# Nanobody substitutions against a Cytophagales nuclear pore complex subunit

The target is a nuclear pore complex subunit from Cytophagales, or possibly one domain of it.

Target sequence: MYTAKGTESSPEIHLDFQKGLFRISGKSIPENPWEVYQPILDHLAEYQKAPISDTILEIELEFFNTSSSKMLLDIINELEKIHAANKSNVLIKWMYNDEDMMEVGEDFKYLLSVPFELINVS

Starting nanobody, numbered sequentially rather than by an antibody scheme: QVQLQESGGGLVQAGGSLRLSCAASGITFDDISVAWYRQTPGKQRERIAIITFLDEIGYVDSVKGRFTISRDDAKNTMYLQMNSLIPEDTAVYYCNLREQRGETFLRFWGRGTQVTVSS

Folding the sequences together gives this model.
Amino acid sequence: MYTAKGTESSPEIHLDFQKGLFRISGKSIPENPWEVYQPILDHLAEYQKAPISDTILEIELEFFNTSSSKMLLDIINELEKIHAANKSNVLIKWMYNDEDMMEVGEDFKYLLSVPFELINVS
Amino acid sequence: QVQLQESGGGLVQAGGSLRLSCAASGITFDDISVAWYRQTPGKQRERIAIITFLDEIGYVDSVKGRFTISRDDAKNTMYLQMNSLIPEDTAVYYCNLREQRGETFLRFWGRGTQVTVSS
């Protein structure tokens, strides 16, 4: 299991590899986004060798900047590879509470072929 | 101060092609999503093509393989190439810019251009 506490500028992160349940929540405007997100990519490089049968990534961000968006897309692309290789049934849950974050979720969904749900949580 | 001007709409027979242009002034395309929408009478505007702020391109299924979105940053202009047009493509087409400002987005719309596809 990997965890990071959220701050005013960085998200809360929970990666439960035994359950295949990953969660990124809060706000993401870090000065150094690879310090925040690179640990996730490193853990996924190990996880993809023997993933659990069902993997869920929950994203519930109030806001994120452009540099965070690129890292998030990289993370989702790694999960898409696991899904496409039939190593795990991957589902991305994009949880939004306003129209701006809904539209960003729509952008990601257009770009990806992995199962991707937009969920209103307002 | 931000102005969007669409051009290139008109009447075309089914199977034909049109190229829409959207010239922007008062804004640059850095870190901006650019998109085309269309609207038929009595329905909500539908986003049909986008270049995201990450420079990734997306389309709705109904236009994939027939429509191509592009932009020319030197001319501050975006385009929609529409091929293999069908009567169901008849709509007013709008260009849209979405700029991230702080923790919110600003949205800018053109006036729209009519595309009519006859059978």

Every structure and every effect on binding described here comes from computation, not experiment.

## Round 1: L54T/R98K

Is L54T/R98K predicted to weaken binding?

Result: Yes, it is. In the starting design, binder Leu54 in CDR2 rests against target Lys70, and binder Arg98 in CDR3 forms salt bridges with target Glu103 and Asp107. Threonine shortens the first side chain and makes it more polar, while lysine keeps the charge of the second but has less reach. The variant cannot be placed reliably on the target, and either substitution could be responsible. The starting sequence remains the working design.

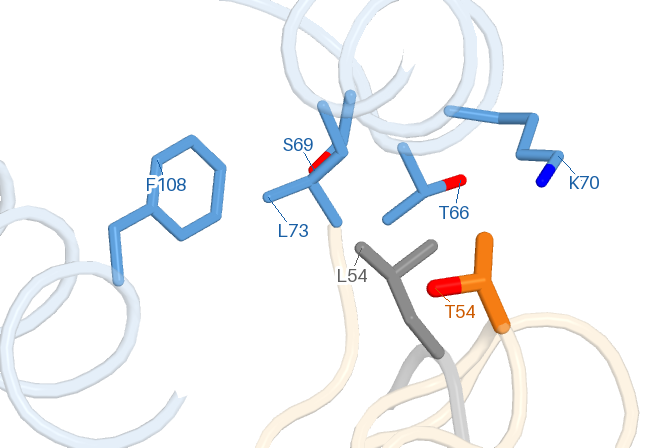
L54T is shown near target Thr66, Ser69, Lys70, Leu73 and Phe108, with the old side chain gray, the new one orange and target residues blue. These views use one predicted model apiece and draw its polar contacts as dashes; some don't hold up in repeat predictions, and the text doesn't count them.

## Round 2: R98L

Which label fits the predicted effect of R98L: beneficial, detrimental or neutral?

Result: Detrimental. Leucine has no charge to offer target Glu103 and Asp107, and the model finds no dependable binding arrangement. Losing the salt bridges to this acidic stretch of helix is the likely cause, so the binder keeps Arg98.

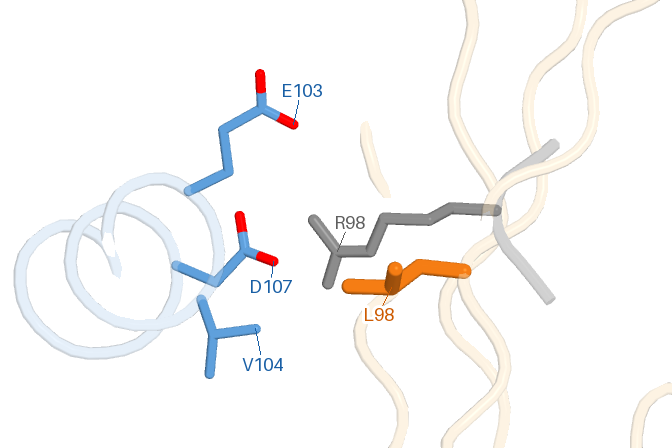
R98L is shown with target Glu103, Val104 and Asp107.

## Round 3: Y59H

Is Y59H expected to weaken or strengthen the binder's association with the target?

Result: Neither. Position 59 in the binder's CDR2 makes no lasting contact with the target as tyrosine or as histidine. A salt bridge appears between binder Arg47, in the framework, and target Glu106, but it brings no evident benefit. The substitution is not kept.

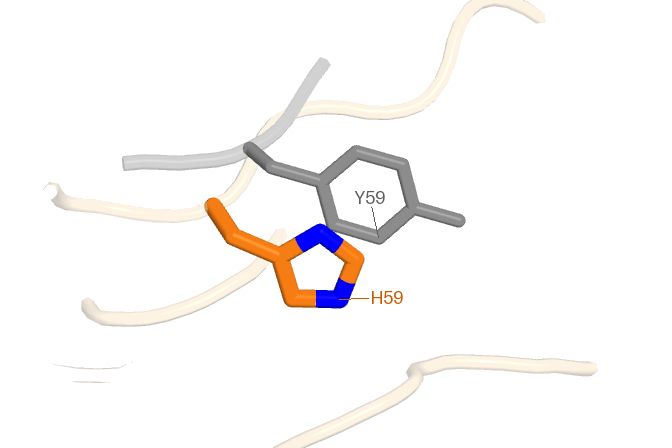
Y59H is shown with no target residue close enough to draw.

## Round 4: F53N

Does F53N look harmful or helpful in the prediction?

Result: Helpful, apparently. Binder Phe53 in CDR2 lies against target Thr66 and Ser69, both small residues bearing hydroxyl groups. Asparagine trades that contact for a hydrogen bond to Thr66, and binder Arg47 gains a salt bridge with target Glu106. An amide plausibly suits this polar spot better than an aromatic ring does, and since the same Arg47 bridge brings no gain in round 3, the local change is the likelier explanation. F53N enters the working design.

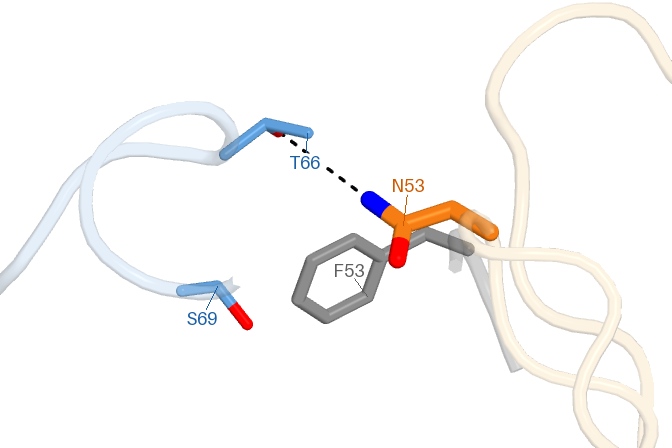
F53N is shown with target Thr66 and Ser69.

## Round 5: Y59H

How should Y59H rank in predicted binding against the working design, which now carries Asn53?

Result: Level with it. Binder Tyr59 only grazes target Tyr110 here, and histidine has no persistent contact at all. So marginal a touch seems to be worth little, and the working design is unchanged.

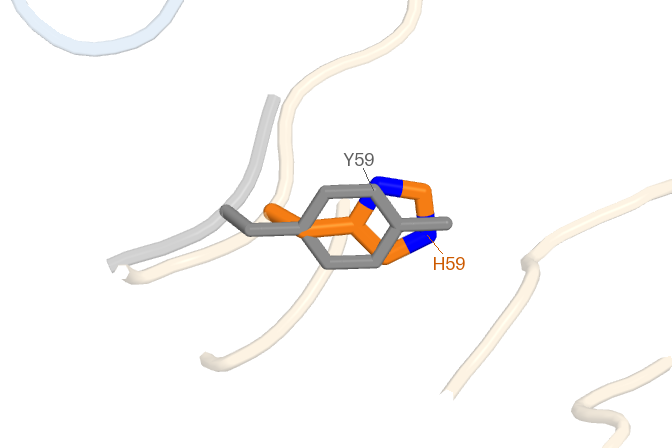
Y59H appears alone, with no target residue within drawing range.

## Round 6: R98K

Is R98K favourable or unfavourable for predicted binding?

Result: Strongly unfavourable. Lysine retains the positive charge, yet the model no longer settles on a trustworthy complex. Arginine's broad, flat guanidinium group can donate hydrogen bonds in several directions, which may let it span target Glu103 and Asp107 in a way that lysine's single amino group cannot. Charge alone appears insufficient, and Arg98 stays.

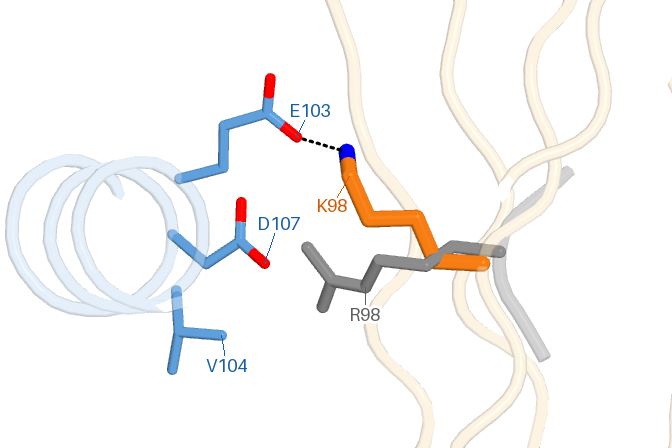
R98K is shown beside target Glu103, Val104 and Asp107.

## Round 7: F105N

Does F105N weaken binding in the model?

Result: Yes, by a large margin. Binder Phe105 in CDR3 lays its ring against target Asp100 and Val104. Asparagine is smaller and polar, probably a poor cover for the nonpolar valine, and the variant's position on the target becomes uncertain. It is set aside.

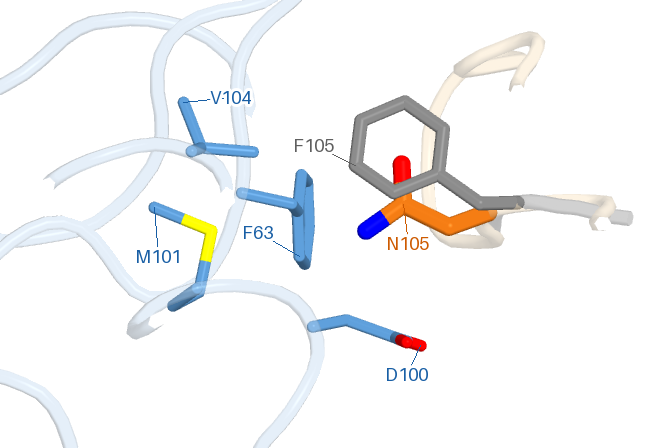
F105N is shown with target Phe63, Asp100, Met101 and Val104.

## Round 8: F105I

Is F105I computed to be beneficial, detrimental or neutral?

Result: Highly detrimental. Isoleucine keeps the position hydrophobic, but again no reliable complex emerges. Its shorter, branched side chain presumably cannot reproduce the fit of a flat ring against target Asp100 and Val104, which suggests that shape matters as well as hydrophobicity. The binder retains Phe105.

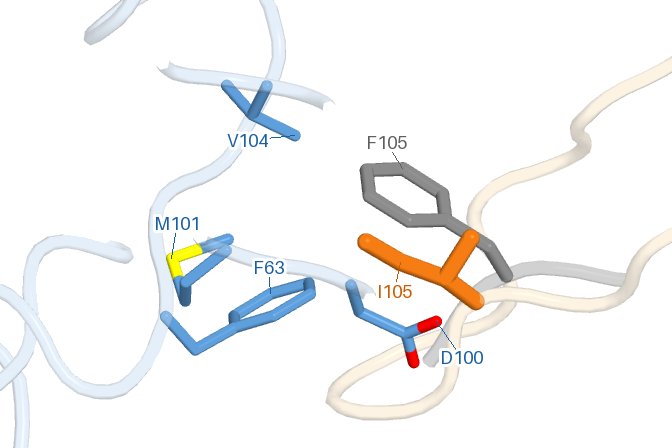
F105I is shown beside target Phe63, Asp100, Met101 and Val104.

## Round 9: Y59F

Does Y59F weaken or strengthen the modelled association?

Result: It does neither. Removing the hydroxyl from binder Tyr59 leaves the same glancing contact with target Tyr110. The hydroxyl seems to contribute little, and the substitution is not adopted.

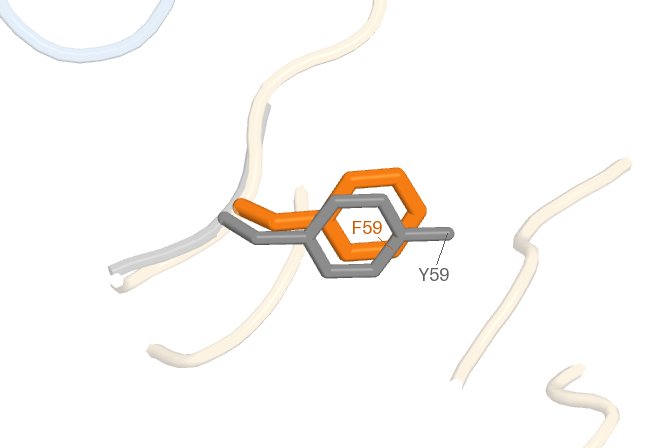
Y59F is shown with no target residue near enough to include.

## Round 10: N53Q

Is N53Q predicted to be harmful or helpful?

Result: Neither, apparently. Glutamine carries the same amide on a longer side chain and still hydrogen-bonds to target Thr66. The site appears to accept either length, and the working design keeps Asn53.

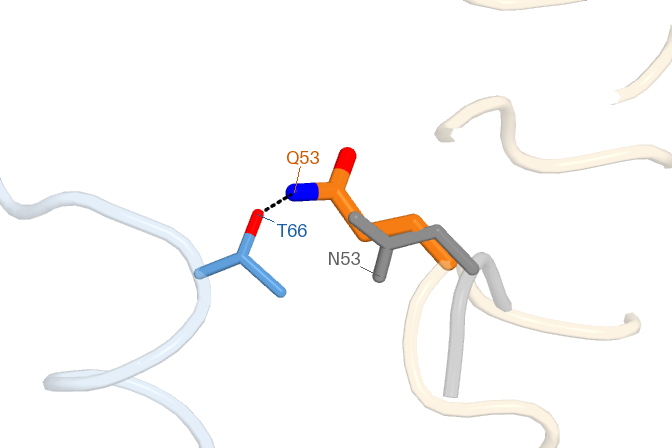
N53Q is shown with target Thr66.

## Round 11: E103I

Where does E103I rank against the working design in predicted binding?

Result: Above it. Binder Glu103 in CDR3 forms a salt bridge with target Lys27 and lies against both that residue and target Phe63. Isoleucine gives up Lys27 and keeps Phe63, whose ring is plausibly better served by a nonpolar neighbour.

Other contacts shift too. Binder Gln100 exchanges its contact with target Phe63 for a hydrogen bond to the backbone of target Phe64, and binder Ile50 settles against target Tyr110. The salt bridge from binder Arg47 to target Glu106 disappears, as does the hydrogen bond from binder Asn53 to target Thr66. The gain may therefore reflect a wider adjustment of the fit. E103I is carried forward.

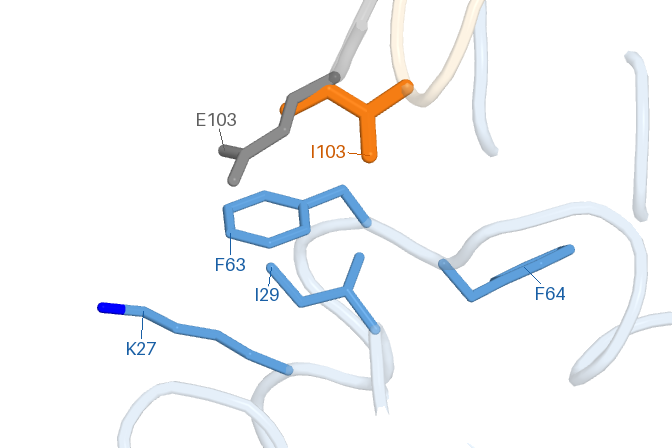
E103I is shown with target Lys27, Ile29, Phe63 and Phe64.

## Round 12: E56Q

Does the prediction make E56Q favourable or unfavourable for binding?

Result: Favourable. Binder position 56 in CDR2 sits against target Leu73 and Leu111 both before and after the substitution. Glutamine has nearly the shape of glutamate without the charge, so it probably costs less to draw out of water and place beside these leucines.

Nearby, binder Leu54 gains contact with target Leu73 and Phe108. Binder Tyr59 gains a backbone hydrogen bond to target Tyr110, while binder Arg47 loses one to the same residue. E56Q joins the working design.

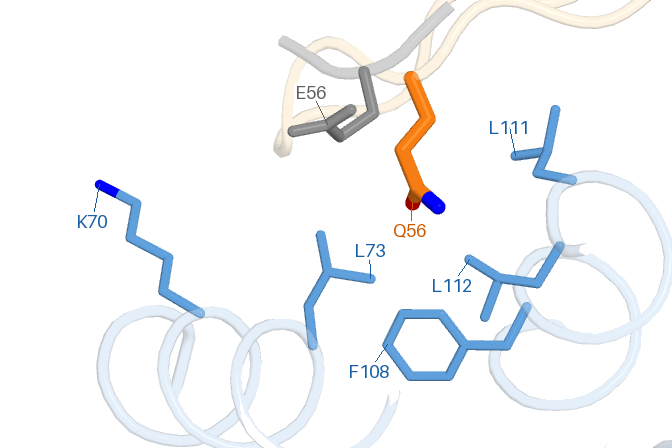
E56Q is shown with target Lys70, Leu73, Phe108, Leu111 and Leu112.

## Round 13: F105W

Is F105W expected to weaken binding?

Result: Yes, greatly. Tryptophan still lies against target Asp100 and Val104, so the local contacts do not explain the drop. Elsewhere, binder Asp31 in CDR1 loses its hydrogen bond to target Thr66, which may mean that the larger ring nudges the binder out of position. Phe105 stays.

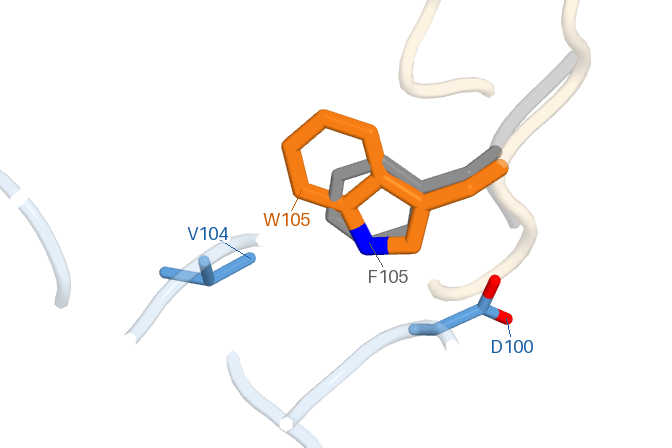
F105W is shown with target Asp100 and Val104.

## Round 14: I32V/Y59H

Which describes the computed effect of I32V/Y59H: beneficial, detrimental or neutral?

Result: Beneficial. Binder position 32 in CDR1 has no sustained target contact as isoleucine or valine, and His59 keeps the backbone hydrogen bond that Tyr59 makes to target Tyr110. The contacts leave the gain unexplained. Y59H alone is neutral in rounds 3 and 5, but those designs have different backgrounds and I32V is not tested alone, so neither substitution can take the credit. Both are carried forward.

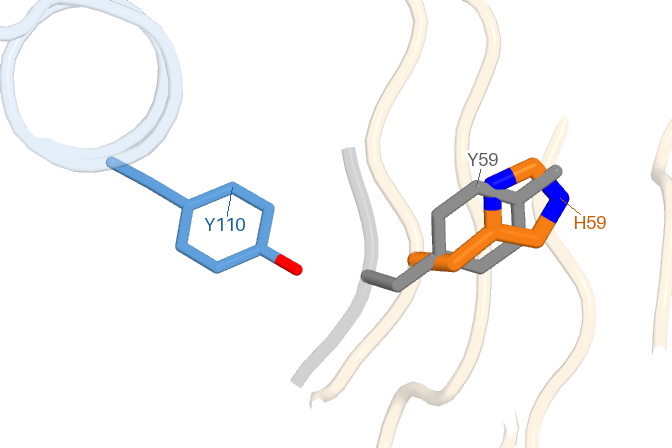
Y59H is shown with target Tyr110.

## Round 15: F105G

Is F105G predicted to loosen or tighten the binder's hold on the target?

Result: It loosens it sharply. Glycine removes the side chain that covers target Asp100 and Val104, and it may also make CDR3 more flexible. The model yields no convincing placement. Together with asparagine, isoleucine and tryptophan, this points to a site closely matched to phenylalanine, which is retained.

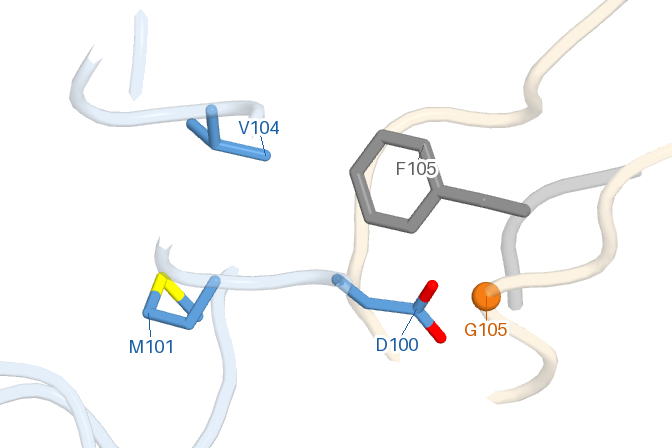
F105G is shown with target Asp100, Met101 and Val104.

## Round 16: R98I

Does R98I come out as harmful or helpful in the model?

Result: Very harmful, apparently. Isoleucine cannot form Arg98's salt bridges with target Glu103 and Asp107, and the variant has no well-defined position on the target. Read alongside leucine and lysine, this suggests that the site needs both arginine's charge and its geometry. The working design is unchanged.

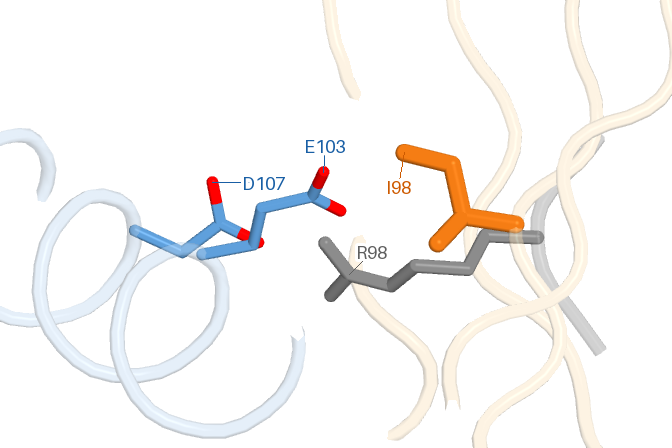
R98I, laid onto the earlier design's pose, is shown with target Glu103 and Asp107.

## The final design: I32V/F53N/E56Q/Y59H/E103I

The best design overall is the working design from round 14. It is predicted to bind far better than the starting nanobody, and its interface is modelled with confidence.

Final sequence: QVQLQESGGGLVQAGGSLRLSCAASGITFDDVSVAWYRQTPGKQRERIAIITNLDQIGHVDSVKGRFTISRDDAKNTMYLQMNSLIPEDTAVYYCNLREQRGITFLRFWGRGTQVTVSS

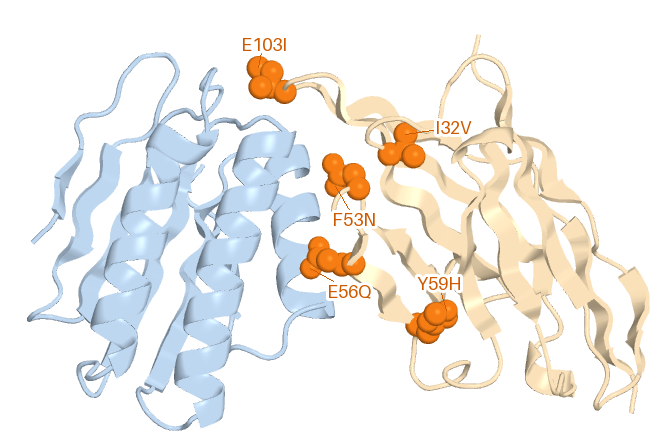
The whole final complex is shown with the target pale blue, the binder pale orange and the side chains that differ from the start as orange spheres.

## What does this target want from a binder?

The predictions favour positive charge facing the target's acidic helix. Binder Arg98 pairs with target Glu103 and Asp107, and none of the replacements tried preserves predicted binding. Binder Arg47 also pairs with target Asp107, and binder Arg107 with target Asp100 and Glu103, though neither arginine is tested by substitution. Beside them, the predictions favour phenylalanine at binder position 105, against target Asp100 and Val104.

On the target's hydrophobic surfaces, they favour uncharged side chains. Binder Ile103 meets target Phe63, and binder Gln56 meets target Leu73, Phe108 and Leu111. Binder Leu54 and Ile50 extend that coverage, from target Ser69 and Lys70 across to Tyr110 and Leu111.

Around target Thr66, they favour polar groups. An amide does better than phenylalanine at binder position 53, although in the final model the hydrogen bonds to Thr66 come from binder Asp31 and Gln100, the latter also reaching the backbone of target Phe64. Binder His59 and Val60 make backbone hydrogen bonds to target Tyr110, and the side chain at 59 seems to allow some latitude.

The predictions argue against lysine or aliphatic residues at binder position 98, smaller or bulkier replacements for binder Phe105, and glutamate at binder positions 56 and 103, even where it offers a salt bridge.